A lysine at the end of a helix, flanked by a glutamate and a phenylalanine, marked one edge of the site on this bacterial corrinoid adenosyltransferase. From there the site ran across a strand and its adjoining loops. The binder was an antibody Fv.

Target: MPLKRGFVHVYTGNGKGKTSAALGLCLRALGRGLSCCFIQFLKGKPTGEIEAVKKLPNFHFIQTGRPDYDFCVTEVDKELALRGFQLAEEAIEKFDILVLDEINIVVHLGLIPLSRVIDLIDRKPPRVELILTGRHAKAEIIKRADYVTEFCLVKHPFYRGENAREGIDF

Starting design: VH: QVQLVQSGAEVKKPGASVKVSCKASGYDFTKHYMHWVRQAPGQGLEWMGETDLRRGKPTYNEKFKGKATMTRDTSTSTAYMELSSLRSEDTAVYYCTISKNRASPLKYWGQGTLVTVSS VL: DIVMTQTPLSLSVTPGQPASISCRSSQSELFVIFNDDLEWYLQKPGQSPKLLIYKVSLRASGVPDRFSGSGSGTGFTLKISRVEAEDVGVYYCFQKDISLSTFGGGTKLEIK

Modelled complex:
């Protein structure tokens, strides 16, 4: 059953939880029979939460990053981001919910031109929900969103020397 | 119970066209995607494309663009696939099959329609 | 364009023995793009194809538990723990993408 009206969401900020929040939106939508496409940029291995939800029949999941991404942007990373965005341009016509996970940092790093993302937002079909996640969202993207949520880093164990933990952080 | 019933076998001459129908029952036709799959004699399955049955908008496998035309009629719950400029290489069984959405599997299949192209 | 390569092309199995069929996507070899929207179908002689497995590893309703699927992004495997006579036919993998869906070339299973 399609949406009557779709909105644009931006999840940004330096705090933990952006991807999990987008997945929570997807889970609610899937429970109401909507279809979801989740395109994850700059990552080449699924995390624990993606492993759980990717088996749901109305959920389509794609990753377009290399598994050994190390903050050093290469020509391969740019090619992968471009491929992921081309898939996003196709998917926005075909799913009720489209999530572009980490797209904001992809634009910040210059891998995809800001104008391409703005054009996608401007051409979004009226009944599609679009969720754009990632830190450093550009002001121009934020201005066009209907929902903007900032995930604020207040306290984090990493700054005390704690390592990432399986099942919690990945 | 969902059921897909296809039109009967066709024999055509080269250069002609053929329109295969797929009538659906037992479900809400406009909430689904209709796919078309080709199988030439002794060969494997080939995905030809799909139609969003709500919008009537087709997506074609590049191999079949210009050859196949996929349409539907919501008032009769019937999907159509038309092949133009038939050649002997178009001799095949053509299946219709549905998915609930783009992420769902092809659960229900038609019985297949043999199209034979011979001089 | 995406090519789904199945191996072996054919397989002859003594009843009661295991069988394993592999499927690999060309999409994953060129770029690290993971798409786990992968299905397996069986076409018995003279019949329409029938869904066995979807989402890599989930069995369709009515499919015996001797069928299992595994793999991710780069390669996928269908296993039959104990082959029975009714399992004869051609097995196809099928990967769904946004605008293109592609069948593998098929693997013929025969009884020795």
């Amino acid at each position: 059953m399609p949406l009557k009206r779709g909105f644009v969401h931006v999840y940004t900020g330096n705090g933990k939880g952006k991807t999990s929040a987008a997945l929570g939106l997807c889970l609610r939508a899937l429970g109401r029979g909507l279809s979801c496409c989740f395109i994850q940029f700059l990552k080449g291995k699924p995390t624990g939460e993606i492993e759980a939800v990717k088996k749901l029949p109305n959920f389509h999941f794609i990753q377009t990053g290399r598994p050994d991404y190390d903050f050093c942007v290469t020509e391969v990373d740019k090619e992968l981001a471009l491929r992921g965005f081309q898939l996003a341009e196709e998917a926005i016509e075909k799913f009720d919910i489209l999530v572009l996970d980490e797209i904001n940092i992809v634009v910040h790093l210059g891998l995809i031109p800001l104008s391409r993302v703005i054009d996608l937002i401007d051409r979004k079909p009226p009944r599609v929900e679009l969720i754009l996640t990632g830190r450093h969202a550009k002001a121009e993207i934020i201005k066009r969103a209907d929902y903007v949520t900032e995930f604020c880093l207040v306290k984090h164990p990493f700054y005390r020397g704690e390592n990432a933990r399986e099942g919690i952080d990945f | 119970q969902v059921q897909l019933v296809q039109s009967g076998a066709e024999v055509k001459k080269p250069g002609a066209s053929v329109k295969v129908s797929c009538k659906a029952s037992g479900y809400d036709f406009t909430k689904h995607y209709m796919h078309w799959v080709r199988q030439a004699p002794g060969q494997g399955l080939e995905w030809m494309g799909e139609t969003d049955l709500r919008r009537g908008k087709p997506t074609y496998n590049e191999k079949f663009k210009g050859k196949a035309t996929m349409t539907r009629d919501t008032s009769t719950s019937t999907a159509y696939m038309e092949l133009s400029s038939l050649r002997s290489e178009d001799t095949a069984v053509y299946y219709c099959t549905i998915s609930k959405n783009r992420a769902s599997p092809l659960k229900y299949w038609g019985q297949g329609t043999l199209v034979t192209v011979s001089s | 364009d995406i090519v789904m390569t199945q191996t072996p092309l054919s397989l002859s199995v003594t009843p009661g023995q295991p069988a394993s069929i592999s499927c690999r996507s060309s999409q994953s070899e060129l770029f690290v793009i993971f798409n786990d929207d992968l299905e397996w179908y069986l076409q018995k002689p003279g019949q329409s194809p029938k869904l066995l497995i979807y989402k890599v590893s989930l069995r369709a309703s009515g499919v015996p538990d001797r069928f299992s699927g595994s793999g991710s992004g780069t390669g996928f495997t269908l296993k039959i723990s104990r082959v029975e006579a009714e399992d004869v036919g051609v097995y196809y993998c099928f990967q769904k993408d946004i605008s293109l869906s592609t069948f593998g070339g098929g693997t013929k299973l025969e009884i020795k």

All structures and binding changes were computed by a model, and none was measured. Binder residues carry HC or LC for the heavy or light chain, and unprefixed residues belong to the target. Numbering is sequential along each chain and follows no antibody scheme. Each mutant was built on the working design, the best so far.

The first mutant paired LC K96Q with LC S99Y in CDR-L3. LC K96 had only grazed H60, while LC S99 had hydrogen-bonded to E90 and to K94, the helix-end lysine. Relative to the starting design, the pair made the Fv a far poorer predicted binder. It could not be placed reliably on the target. A tyrosine may have been too bulky against the helix, but neither swap was tested alone.

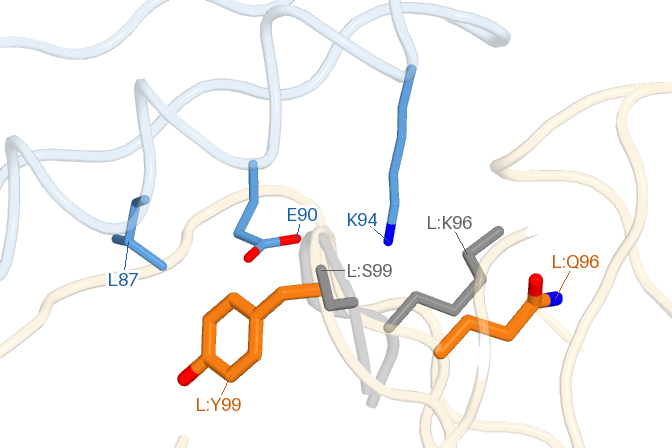
LC S99Y and LC K96Q near L87, E90 and K94, with old side chains gray, new ones orange and target residues blue. These views use one predicted model apiece and draw its polar contacts as dashes; only those that persist from model to model count as bonds in the text.

LC I98L changed a CDR-L3 residue nestled among I62, L87, E90, A91 and F95. For this mutant, predicted binding deteriorated sharply, and no trustworthy pose emerged. Leucine has the same size and similar hydrophobicity, so this largely nonpolar patch may have depended on where the side chain branched.

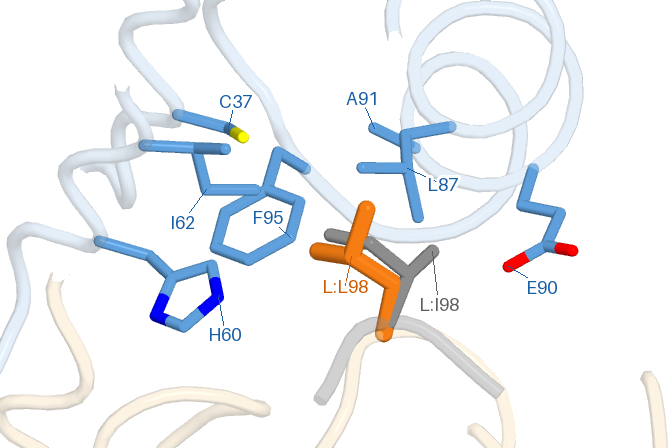
LC I98L among I62, L87, E90, A91 and F95.

LC F31Y came together with LC K55E. LC F31, in CDR-L1, had brushed L80 and R83. LC K55, in CDR-L2, had hydrogen-bonded to the backbone of K54, L56 and F59 and rested against the target's K55 and P57. The computed affinity trailed that of the working design by a wide margin, with no dependable pose. Glutamate cannot normally donate hydrogen bonds to backbone carbonyls, a plausible cause that this pair alone could not establish.

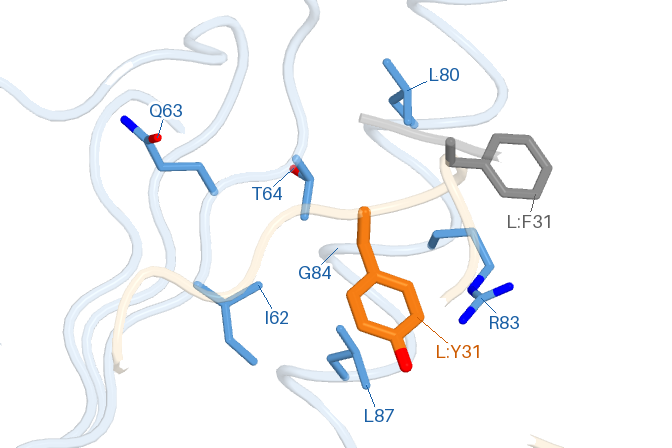
LC F31Y near L80 and R83, with the mutant laid onto the earlier design's pose.

HC S104T and LC I98E altered a CDR-H3 serine that had hydrogen-bonded to N58 and the isoleucine in the nonpolar patch. Together they made the Fv a much poorer binder in the model, and its position was again uncertain. Burying a charge beside E90 was probably costly, although the threonine may have contributed.

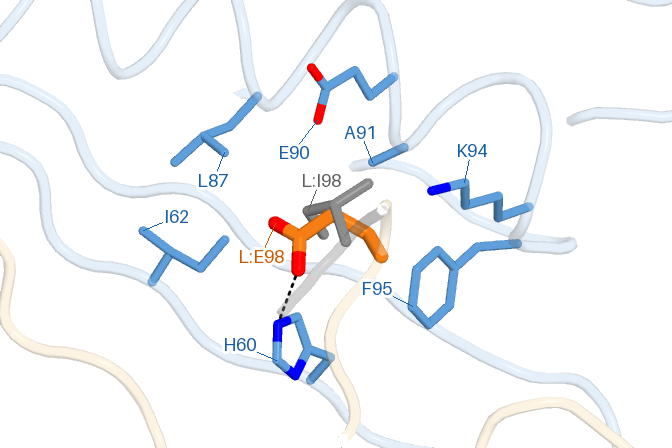
LC I98E beside I62, L87, E90 and F95.

LC F31Y was then tried alone, adding a hydroxyl to the ring that had skimmed L80 and R83. Predicted binding persisted essentially unchanged, and the swap was not kept. The tyrosine leaned on R83, while LC D36 stopped packing against K54. This tolerance pointed to LC K55E as the likely cause of the earlier pair's loss.

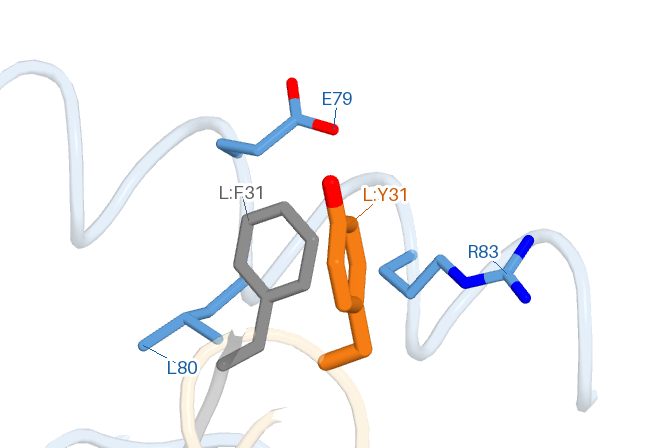
LC F31Y beside E79, L80 and R83.

LC D37S shortened a CDR-L1 aspartate that had both hydrogen-bonded to H60 and packed against it. The modelled affinity fell below that of the working design. Serine kept a hydrogen bond but lost the packing, suggesting that the histidine was better served by aspartate's reach or charge.

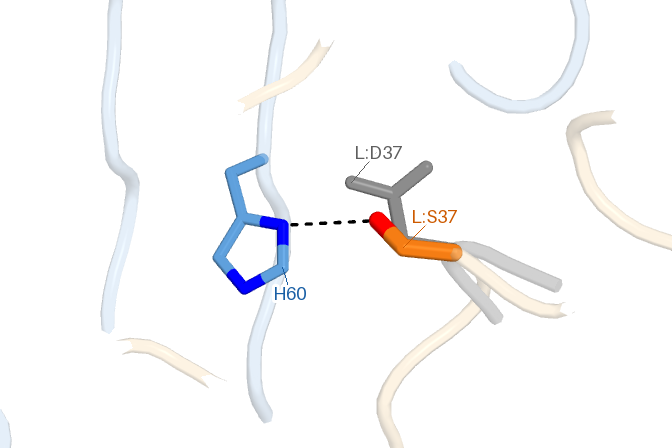
LC D37S next to H60.

HC R102P replaced a CDR-H3 arginine that had lain against K94 and F95, its positive charge close to the lysine's. The swap made the Fv a better predicted binder, and this mutant became the working design. Proline kept both packing contacts, and HC Y33 gained a hydrogen bond to the K94 backbone, although LC I98 lost touch with F95. Relief of charge repulsion was the likely benefit, perhaps helped by a stiffer loop.

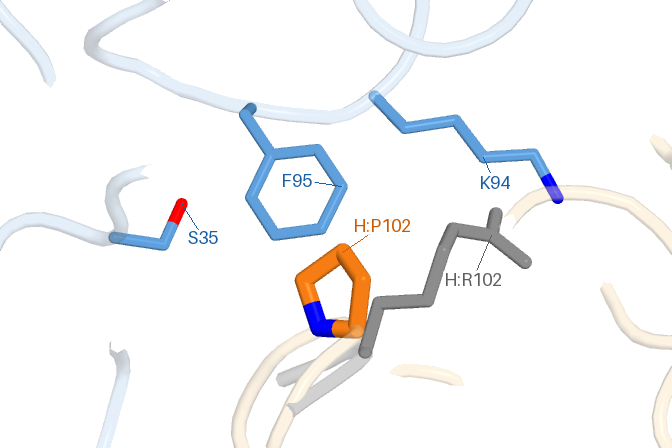
HC R102P with S35, K94 and F95.

LC F31G removed a ring that by then made only glancing contact with L80. Computed binding stayed about level, so the working design stood. Glycine made marginal contact with Q63, T64 and L80. The phenyl ring had apparently contributed little in this setting.

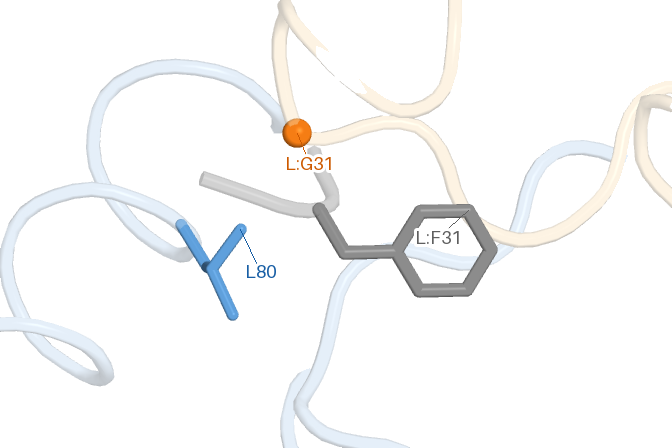
LC F31G near L80, with the old binder laid onto the new pose.

HC P102R was combined with LC L58I in CDR-L2. The proline had rested on K94 and F95, and the leucine on the target's K55. Predicted affinity trailed that of the working design. Both new residues kept those contacts, and LC I98 regained F95. The arginine also hydrogen-bonded to the K94 backbone, but it brought back the like charge, and a salt bridge from HC E50 to K94 disappeared. Given the earlier single swap, the arginine was the likelier cause.

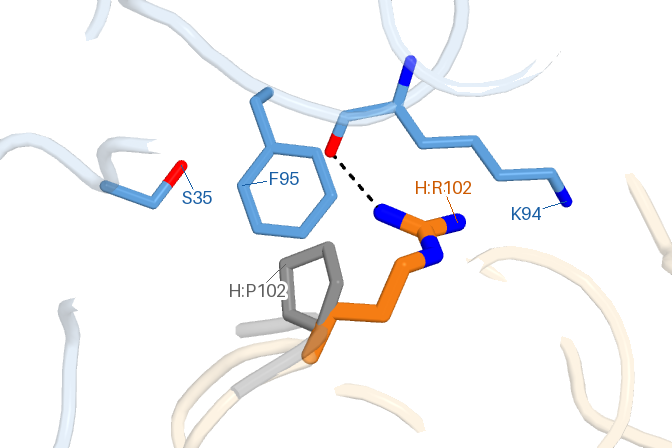
HC P102R with S35, K94 and F95.

HC Y33W enlarged the CDR-H1 residue that had hydrogen-bonded to the K94 backbone. Relative to the working design, it made the Fv a better modelled binder, and it was carried forward. Tryptophan gave up that bond and packed against K94. A broad indole face suits a lysine's long side chain, which may have outweighed the lost polar contact.

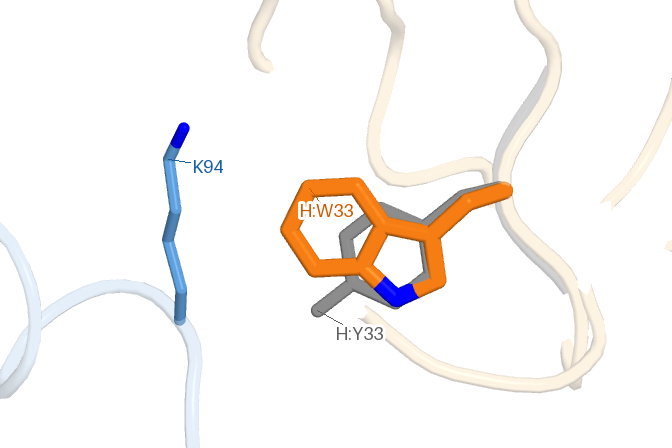
HC Y33W beside K94.

LC K55S and LC S99T changed the lysine bonded to the backbone of K54, L56 and F59 and the serine bonded to E90. For this mutant, binding was predicted to deteriorate. LC S55 reached only the target's K55, touching it and bonding to its backbone, while LC T99 met E90 without a hydrogen bond. The lost bonds at either position could have accounted for the decline.

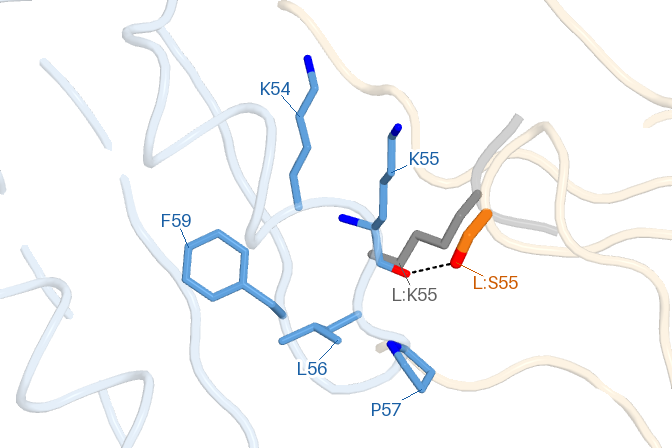
LC K55S facing the target's K54, K55, L56, P57 and F59.

LC F31Y and LC I33T were made together in CDR-L1, where the phenylalanine now lay against L80 and R83 and the isoleucine against T64. The computed affinity exceeded that of the working design, and both swaps were kept. The tyrosine spanned E79, L80 and R83. The threonine paired backbone to backbone with Q63, hydrogen-bonded through its side chain to the backbone of Q63 and G65, and sat against G65. LC N35 picked up contact with I62 as LC I98 lost it. The new hydrogen bonds were a plausible explanation, since LC F31Y had been neutral in an earlier background, but LC I33T was never tried alone.

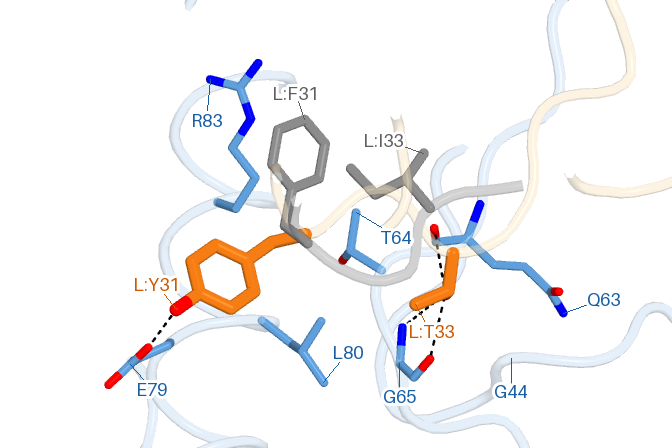
LC I33T and LC F31Y with Q63, T64, G65, E79, L80 and R83.

LC K55M put an uncharged chain of similar length in place of the lysine that held the backbone of K54, L56 and F59. It made the Fv a far poorer predicted binder. Methionine lay against the target's K55, L56 and P57 but formed none of those bonds. HC T59 also lost a hydrogen bond to K94, and HC A103 left F59 and H60, although HC N101 and LC N35 gained contacts. Packing apparently could not replace an ammonium group among backbone carbonyls.

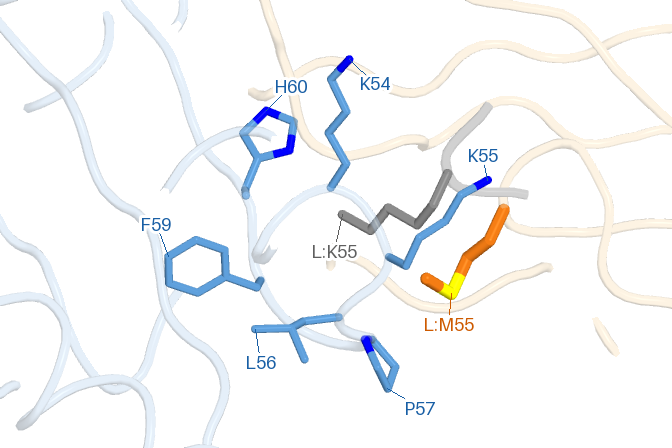
LC K55M facing the target's K54, K55, L56, P57 and F59.

HC A103L accompanied LC K55I. The CDR-H3 alanine had fitted against N58, F59 and H60, and the lysine had held the same backbone groups as before. Modelled binding deteriorated steeply. The isoleucine touched the target's K55 and P57 without hydrogen bonds, and the leucine lay on H60 and F95. Among other shifts, HC S104 traded its bonds to P57 for one to N58, and HC N101 left S35. Losing the lysine probably hurt, as it had alone, while the leucine's share remained unknown.

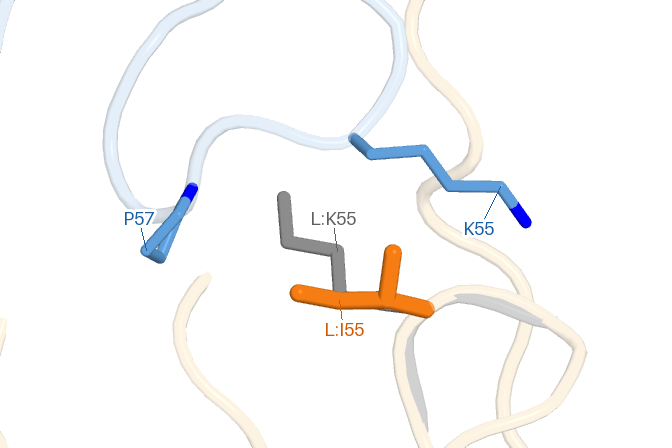
LC K55I near the target's K55 and P57, with the old binder laid onto the new pose.

HC S104N replaced a serine that had bonded to the P57 backbone through both its main chain and its hydroxyl. The expected affinity fell short of the working design's. Asparagine rested on P57 with neither bond, so its longer side chain probably disturbed the close approach they required.

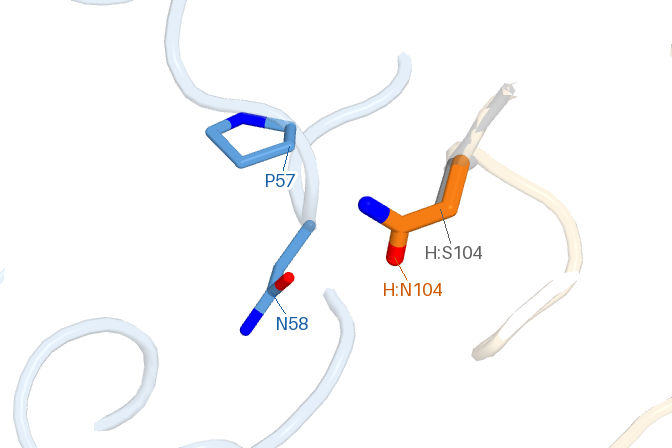
HC S104N beside P57 and N58.

HC P102I exchanged the proline lying on K94 and F95 for another nonpolar residue. Relative to the working design, it made the Fv a poorer predicted binder. Isoleucine kept both contacts, but HC A103 lost H60 and LC Y31 lost E79. Since neither side chain was charged, proline's value probably extended to shaping CDR-H3.

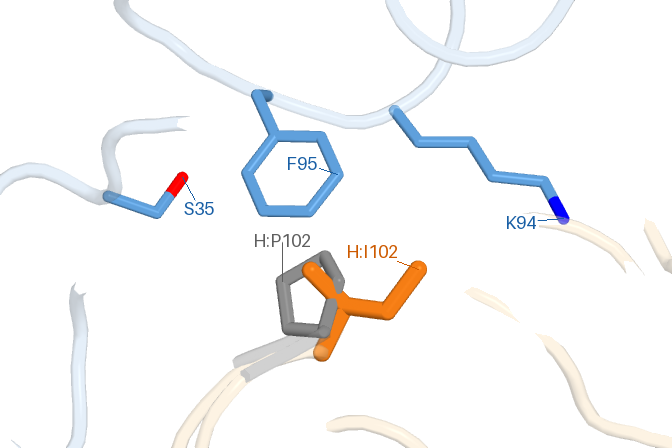
HC P102I with S35, K94 and F95.

The best design overall carried HC Y33W, HC R102P, LC F31Y and LC I33T. It was predicted to bind far better than the starting design, and its interface was modelled with confidence.

Final design: VH: QVQLVQSGAEVKKPGASVKVSCKASGYDFTKHWMHWVRQAPGQGLEWMGETDLRRGKPTYNEKFKGKATMTRDTSTSTAYMELSSLRSEDTAVYYCTISKNPASPLKYWGQGTLVTVSS VL: DIVMTQTPLSLSVTPGQPASISCRSSQSELYVTFNDDLEWYLQKPGQSPKLLIYKVSLRASGVPDRFSGSGSGTGFTLKISRVEAEDVGVYYCFQKDISLSTFGGGTKLEIK

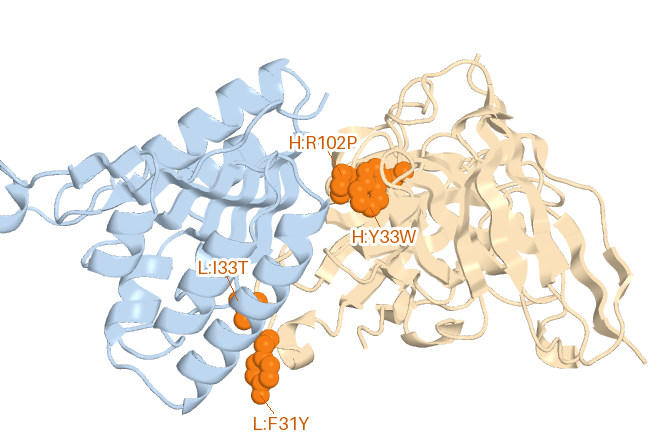
The final complex, with the target pale blue, the binder pale orange and the side chains changed by HC Y33W, HC R102P, LC F31Y and LC I33T as orange spheres.

The predictions favored a binder that surrounded K94 with tryptophan at HC 33 and proline at HC 102, alongside a salt bridge from HC E50. They also favored hydrogen-bond donors matched to the target's exposed backbone: lysine at LC 55 for K54, L56 and F59, serine at HC 104 for P57, and probably threonine at LC 33 for Q63 and G65. Isoleucine at LC 98 suited the patch around L87 and A91, and aspartate at LC 37 suited H60. LC 31 tolerated either a ring or glycine, while the small residues at HC 103 and LC 99 were changed only in pairs, leaving their needs less certain. The changes to avoid, by these predictions, were any loss of the LC 55 lysine, leucine or probably a charge at LC 98, arginine or isoleucine at HC 102, serine at LC 37, and added bulk at HC 104.